The target was an antibiotic biosynthesis monooxygenase from Euryarchaeota.

Target sequence: MAIMRLWHGRIPREKGDAYERFLIERAVLDYSSVGGLLKLYFTRRDEDNETHFLLVTIWDSWESIKKFAGENPELAKYYLEDDKFLLEKEKYVQHYEIFYER

Starting binder sequence: NSKDKEKVEEIKRMVREEQIEIFRNLVKYMLKKNSEEEARERLKAIFRRFFKKQAKRRGVKDPSELLKFADELLEELLKEVLQ

Predicted complex (target, then binder):
């Protein structure tokens, strides 16, 4: 059963392009390297003062997510570099079971 | 050793059979955002980092063949995308 994992981060608007580049250079392949990743959609939404990133990943199982995120998969995972970008480090991520797709 | 050779070939096969589209999309992204020269330089580092991690995860002691493969894959994909 496939599971959607949602990581959210918000940053100052002026750092949006730099964070996008950082995610491409580090995170795309890090997520992909674990095995069990089915889909990856890295997305952003710009507001007046902030940019919001939503990293959407779809996994084949909780076991695969745990290989990526550890035994407590609800905890968010961060790079050291995130400290210079993120306005806050949210502790948890959201997971949704996919019961229909087309 | 012969076990390392098997693991190296397994990593190469996995990338070509299961993950090639991710690498191709990274090449497309970087060429859209950068000059060809800058894209090549950044992608080389990104690809090599991936293969170093794959080698470490599987206990491959000498990653040199995988790093050569990373460079070759990058040039192959650049040629493909730039056509």
């Amino acid at each position: 059963m496939a599971i959607m994992r949602l990581w959210h981060g918000r940053i100052p608007r002026e750092k949006g392009d730099a964070y996008e580049r950082f995610l491409i250079e580090r995170a795309v392949l890090d997520y992909s390297s674990v095995g069990g990743l089915l889909k990856l959609y890295f997305t952003r939404r710009d507001e007046d003062n902030e940019t919001h990133f939503l990293l959407v990943t779809i996994w084949d199982s909780w076991e695969s997510i745990k290989k990526f995120a550890g035994e407590n998969p609800e905890l968010a995972k961060y790079y050291l570099e995130d400290d210079k970008f993120l306005l806050e480090k949210e502790k948890y991520v959201q997971h949704y079971e996919i019961f229909y797709e087309r | 050793n012969s076990k390392d050779k098997e693991k190296v070939e397994e990593i190469k096969r996995m990338v070509r059979e299961e993950q090639i589209e991710i690498f191709r999309n990274l090449v497309k992204y970087m060429l859209k955002k950068n000059s060809e020269e800058e894209a090549r330089e950044r992608l080389k580092a990104i690809f090599r980092r991936f293969f170093k991690k794959q080698a470490k995860r599987r206990g491959v002691k000498d990653p040199s063949e995988l790093l050569k493969f990373a460079d070759e894959l990058l040039e192959e994909l650049l040629k493909e995308v730039l056509q």

Binding was never measured, and all structures and outcomes described here are computational predictions.

The first trial, Y29K+K33A, altered two residues in the binder's first helix. Tyr29 had hydrogen-bonded to the target's Glu20 and packed against Glu20 and Ile24, while Lys33 had formed a salt bridge with Glu20. Predicted affinity decreased sharply, and the starting design remained the incumbent. The variant could not be placed reliably on the target, so no new contacts could be assigned. Removing the aromatic ring and the salt bridge together may have unfastened this end of the interface.

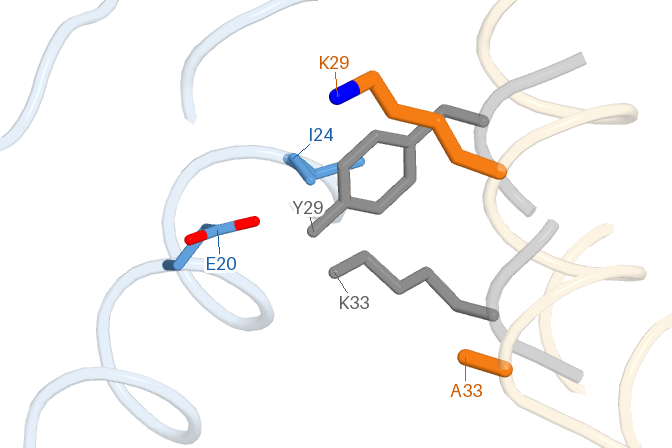
Y29K+K33A near Glu20 and Ile24, with the old binder side chains in gray, the new ones in orange and the target residues in blue. In every panel, a dashed line is a polar contact in that particular model; a bond that most other predictions lack is treated as absent in the text.

Q19T shortened a first-helix glutamine that had hydrogen-bonded to the backbone of the target's Ser32. The variant scored about level with the incumbent and was not kept. Thr19 only grazed Ser32, which suggested that the glutamine's hydrogen bond had contributed little.

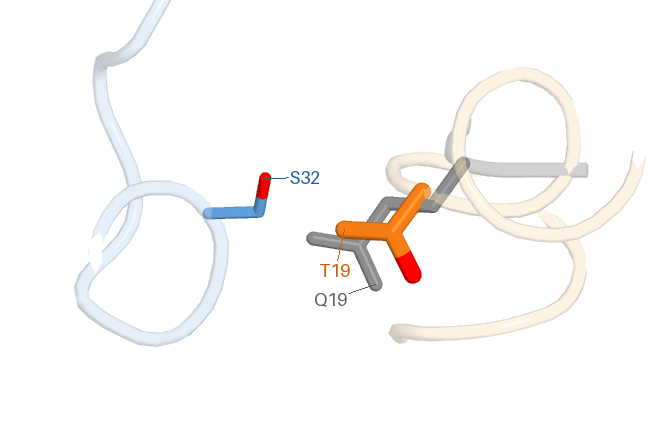
Q19T beside the target's Ser32.

In the third trial, L26F put an aromatic ring in place of a first-helix leucine that lay against the target's Val28 and Leu29. The modelled interface deteriorated greatly. Phe26 packed against Ile24 and Val28, leaving Leu29, and the binder's Tyr29 and Lys33 both lost their contacts with the target's Glu20. The bulkier, more rigid side chain probably shifted the way the helix sat, so that a change between two hydrophobic residues disturbed polar contacts a turn or two away.

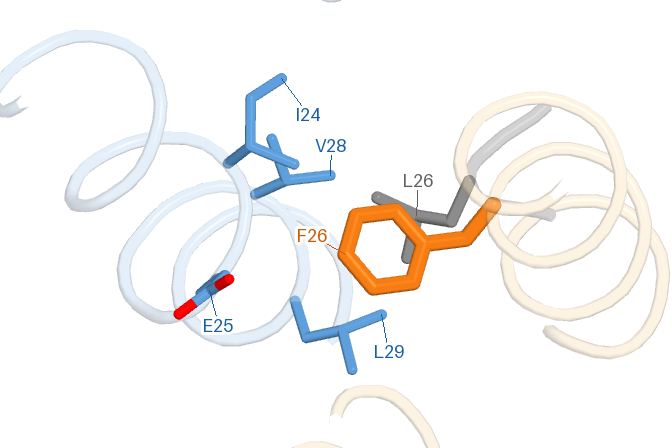
L26F among the target's Ile24, Glu25, Val28 and Leu29.

R49E reversed a charge in the binder's second helix, where Arg49 had formed a salt bridge with the target's Asp30 and rested against the similarly charged Arg26. The calculation disfavored the change. Glu49 found no steady partner, and the binder's Lys53 lost its own bridge to Asp30 and came near Arg26. New packing between the binder's Met30 and the target's Glu25 evidently did not compensate. An acid might have been expected to suit Arg26, but pairing with Asp30 appeared to matter more.

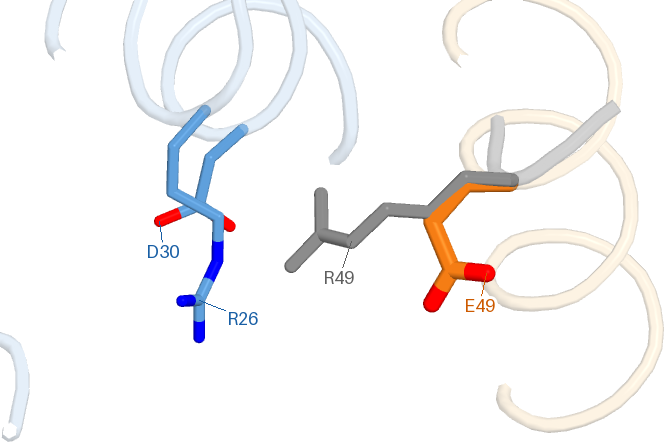
R49E with the target's Arg26 and Asp30.

Y29V replaced the binder tyrosine that had hydrogen-bonded to the target's Glu20 and lain against Glu20 and Ile24. The result was a predicted loss. Val29 still touched Ile24, and the binder's Lys33 now packed there too, but position 29 no longer reached Glu20. Valine apparently supplied part of the tyrosine's nonpolar surface while lacking the length and hydroxyl group needed to engage the carboxylate.

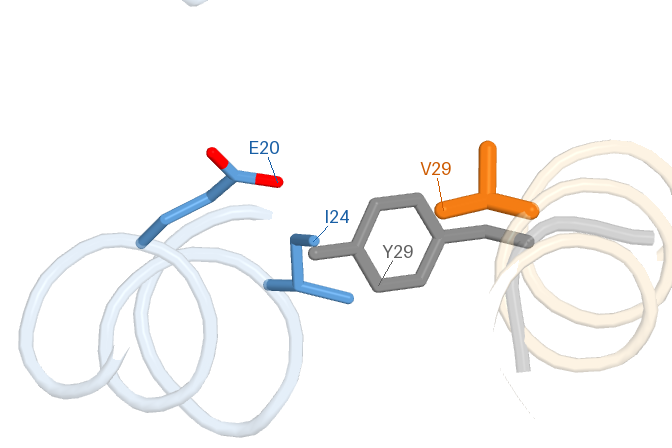
Y29V next to the target's Glu20 and Ile24.

The sixth trial, L26F+K33N, changed both the leucine that contacted the target's Val28 and Leu29 and the lysine paired with its Glu20. This variant scored far below the incumbent. Phe26 lay against Ile24 and Leu29, and Asn33 made no lasting contact. The binder's Tyr29 also parted from Glu20, and its Arg49 from the target's Asp30. Since L26F alone had caused a large predicted loss, the phenylalanine could account for the result, leaving the cost of K33N unknown.

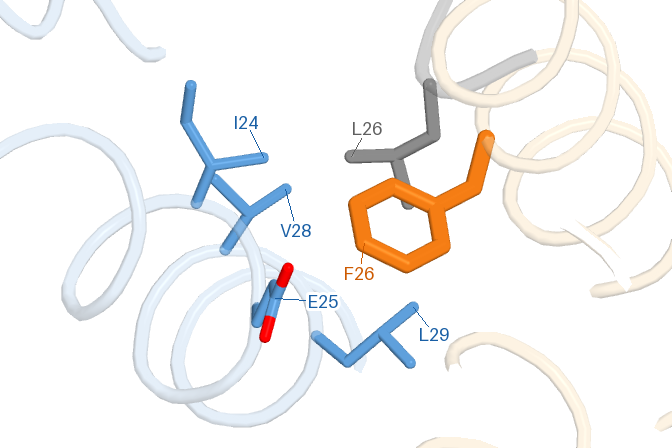
The L26F change of L26F+K33N, with the target's Ile24, Glu25, Val28 and Leu29.

K53R exchanged one basic residue for another in the second helix, where Lys53 had formed a salt bridge with the target's Asp30. Predicted affinity was essentially unchanged, and the incumbent stood. Arg53 made the same bridge, so either positive group seemed adequate in this setting.

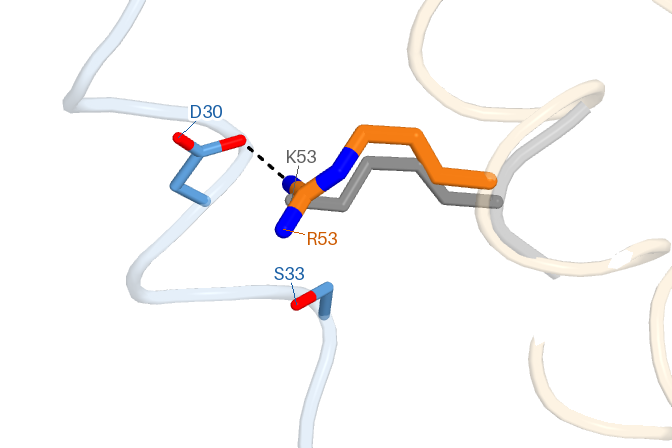
K53R near the target's Asp30 and Ser33.

R49Q placed a neutral amide where the binder's arginine had touched the target's Arg26 and paired with Asp30. The modelled interface deteriorated. Gln49 had no stable contact with the target, and this time no other interaction was lost. Taken with R49E, this implied that the arginine's salt bridge and packing outweighed any repulsion from Arg26.

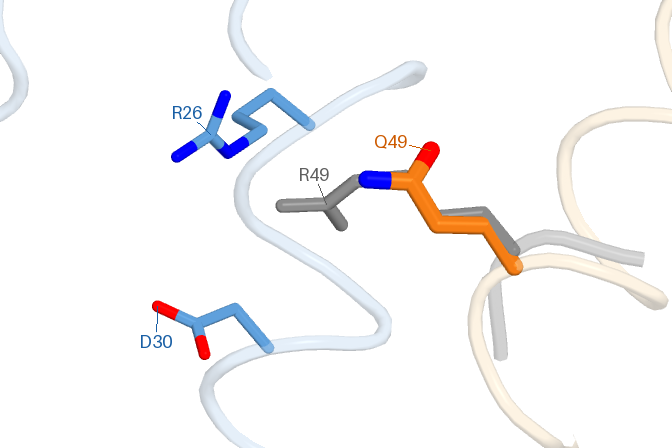
R49Q beside the target's Arg26 and Asp30.

Farther along the second helix, R57L removed an arginine that had packed against the target's Ser33 and hydrogen-bonded to both its backbone and its side chain. The calculation was indifferent to the change, which was not carried forward. Leu57 did not engage the target consistently. The arginine's bonds may have been worth little because polar groups at the edge of an interface can bond to water about as readily.

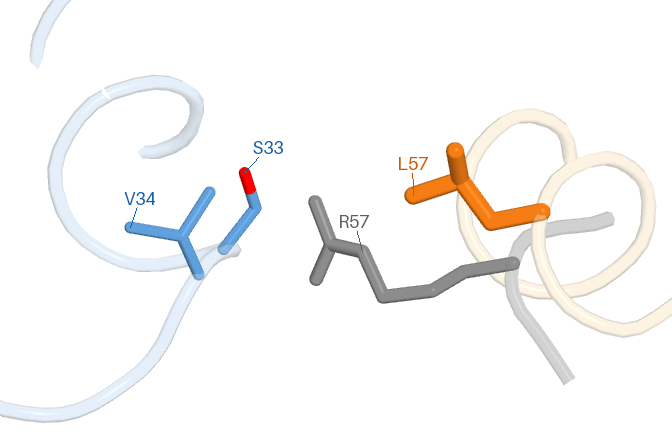
R57L with the target's Ser33 and Val34.

The tenth trial, M30W+K53H, involved both helices. The binder's Met30 had only brushed the target's Ile24 and Glu25, whereas its Lys53 had bridged to Asp30. Predicted affinity decreased. Trp30 packed against Ile24 and Glu25, but His53, shorter than lysine and mostly uncharged at neutral pH, held no steady contact. The lost salt bridge may have outweighed the added packing, although neither change was tested alone and the tryptophan's bulk could also have carried a cost.

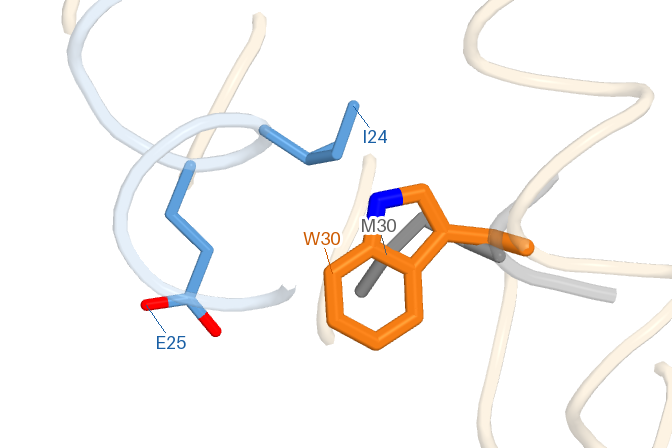
The M30W change of M30W+K53H, with the target's Ile24 and Glu25.

M14F altered a first-helix methionine that had made no regular contact with the target. The modelled interface improved, and this variant became the incumbent. Phe14 packed against Gly35 in a target loop, while the binder's Gln19 lost its hydrogen bond to the backbone of Ser32. Having no side chain, glycine leaves its backbone accessible to a flat ring, and this extension of the contact surface was the likely source of the gain.

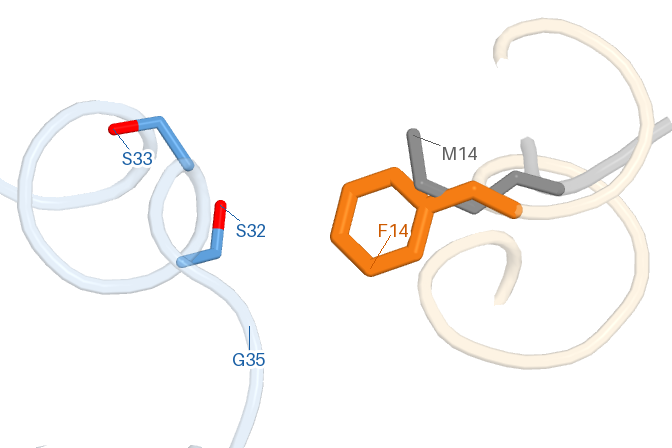
M14F near the target's Ser32, Ser33 and Gly35.

R42N+Q54G was made in the second helix of the design carrying Phe14. Arg42 had formed a salt bridge with the target's Glu25 while lying close to its Arg21, and Gln54 had hydrogen-bonded to the backbone of Ser33. There was no clear predicted gain or loss, and the pair was set aside. Neither Asn42 nor Gly54 maintained contact with the target. Relief of repulsion from Arg21 may have offset the lost bonds, or both original residues may simply have contributed little.

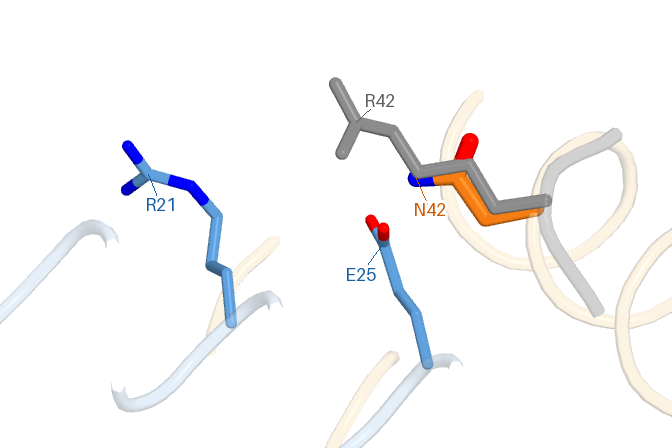
The R42N change of R42N+Q54G, with the target's Arg21 and Glu25.

In the thirteenth trial, F14H+L26M replaced the phenylalanine resting on the target's Gly35 and the leucine against its Val28 and Leu29. The combination was disfavored by the calculation. His14 did not hold the loop contact, whereas Met26 kept both of the leucine's partners and added Ile24, and the binder's Gln19 regained its bond to the Ser32 backbone. Loss of the packing on Gly35 was a plausible explanation, but a penalty from the more flexible methionine could not be excluded.

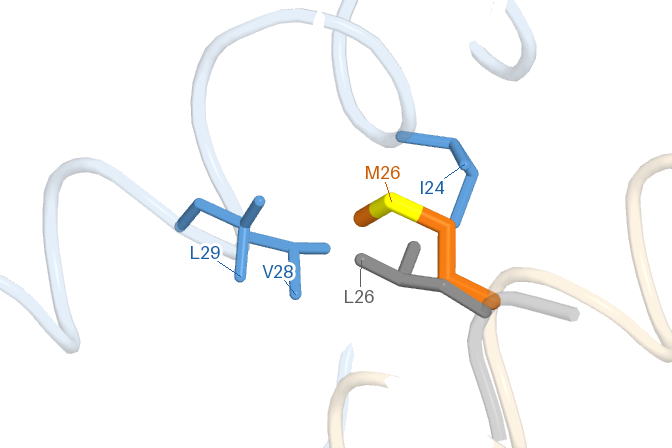
The L26M change of F14H+L26M, with the target's Ile24, Val28 and Leu29.

Q19D introduced an acid at a binder position where, in the incumbent, glutamine packed against the target's Ser32. Predicted affinity stayed about the same, and glutamine was retained. Asp19 formed a hydrogen bond with Ser32. As with Q19T, gaining or losing a bond to this serine alone seemed to make little difference.

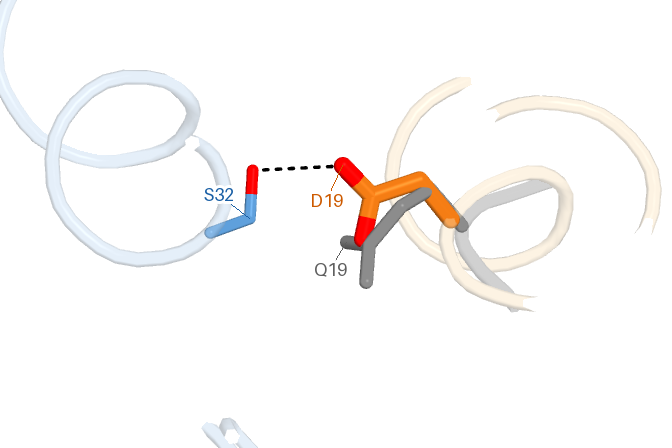
Q19D beside the target's Ser32.

I46M+K53R changed two residues of the second helix: Ile46, which in the incumbent lay against the target's Glu25, and Lys53, the partner of its Asp30. The variant scored above the incumbent, and both changes were carried forward. Met46 packed against Ile24 as well as Glu25, and Arg53 preserved the salt bridge. K53R alone had been neutral, albeit before Phe14 was present, so the likelier contributor was the methionine, whose longer, unbranched chain could reach more nonpolar surface.

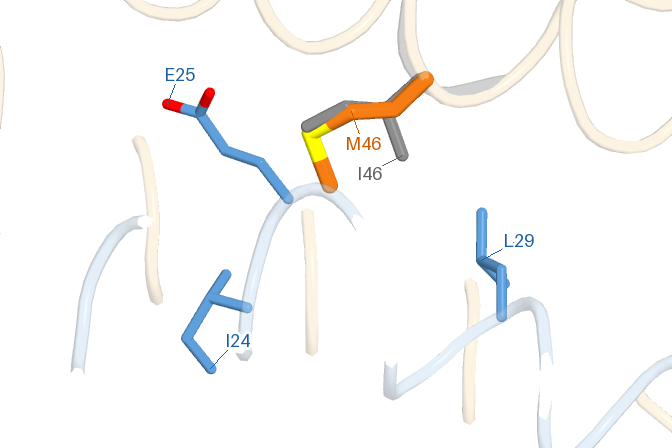
The I46M change of I46M+K53R, with the target's Ile24, Glu25 and Leu29.

Q19R put a long, basic side chain in place of the binder's Gln19, which by then made only glancing contact with the target's Ser32. The change brought a predicted gain and was adopted into the incumbent. Arg19 packed against Ser32 and hydrogen-bonded to the backbones of Ser32, Val34 and Leu37. Its reach and its guanidinium group, which can donate to several carbonyl oxygens at once, probably allowed it to engage the loop in a way that glutamine, threonine and aspartate had not.

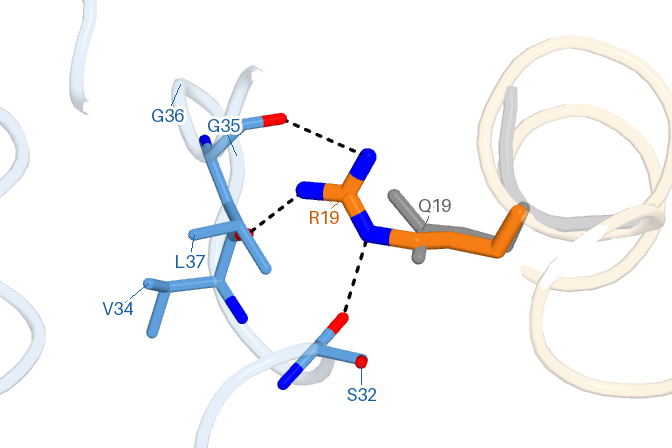
Q19R with the target's Ser32, Val34, Gly35, Gly36 and Leu37.

R49I+F50E altered adjacent residues in the second helix. Arg49 had touched the target's Arg26 and bridged to Asp30, and Phe50 had packed against Leu29 and Ser33. Predicted affinity decreased steeply, and the incumbent was kept. Ile49 had no persistent contact, while Glu50 still lay against Leu29 and Ser33. The binder's Arg53 now packed against Asp30 but also came near the like charge of Arg26. The loss of a salt bridge and the placement of a carboxylate against a leucine were both probably costly, though their shares could not be separated.

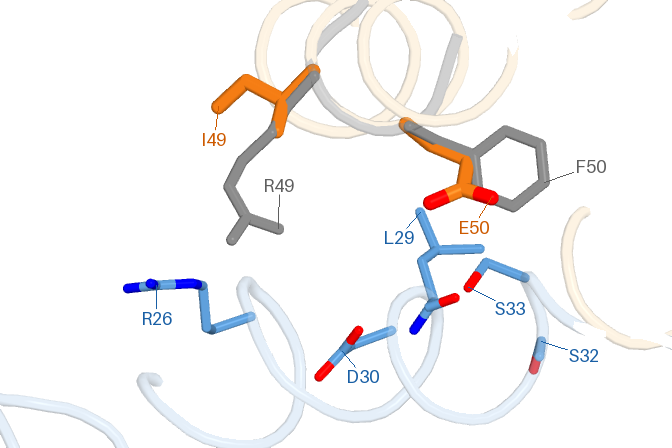
R49I+F50E among the target's Arg26, Leu29, Asp30, Ser32 and Ser33.

The best design overall was therefore M14F+Q19R+I46M+K53R, which scored far above the starting design and had a confidently predicted interface.

Final binder sequence: NSKDKEKVEEIKRFVREERIEIFRNLVKYMLKKNSEEEARERLKAMFRRFFKRQAKRRGVKDPSELLKFADELLEELLKEVLQ

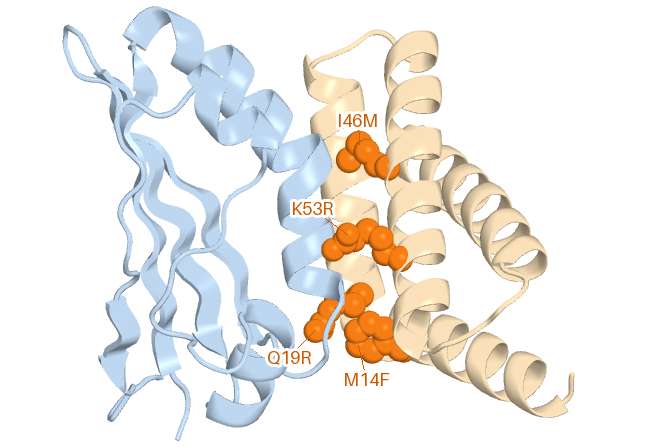
The whole final complex, with the target in pale blue, the binder in pale orange and the side chains that differ from the start as orange spheres.

Taken together, the predictions favored a binder that covered the target's helical patch of Ile24, Val28 and Leu29 with well-fitted hydrophobic side chains. In the best design these were Phe23, Leu26, Met46 and Phe50, although Phe23 was never varied and positions 46 and 50 were changed only in pairs. Around this patch, the calculation preferred partners for the target's acids: a tyrosine at binder position 29 to reach Glu20, and an arginine at 49 with lysine or arginine at 53 to meet Asp30. It also rewarded contact with the backbone of the adjoining target loop, through a phenylalanine at position 14 against Gly35 and an arginine at 19 bonding to Ser32, Val34 and Leu37.

The predictions disfavored phenylalanine at binder position 26, valine at 29, and an acid or neutral amide at 49. Paired changes that stripped both Tyr29 and Lys33, put histidine at 14 or 53, or placed an acid at 50 also fared poorly. By contrast, the polar contacts of the binder's Arg42, Gln54 and Arg57 could be given up with little predicted effect, and the Lys33 salt bridge was absent from the final model. The favored design thus combined a hydrophobic center free of crowding, positive charge facing Asp30, and side chains able to reach the loop backbone.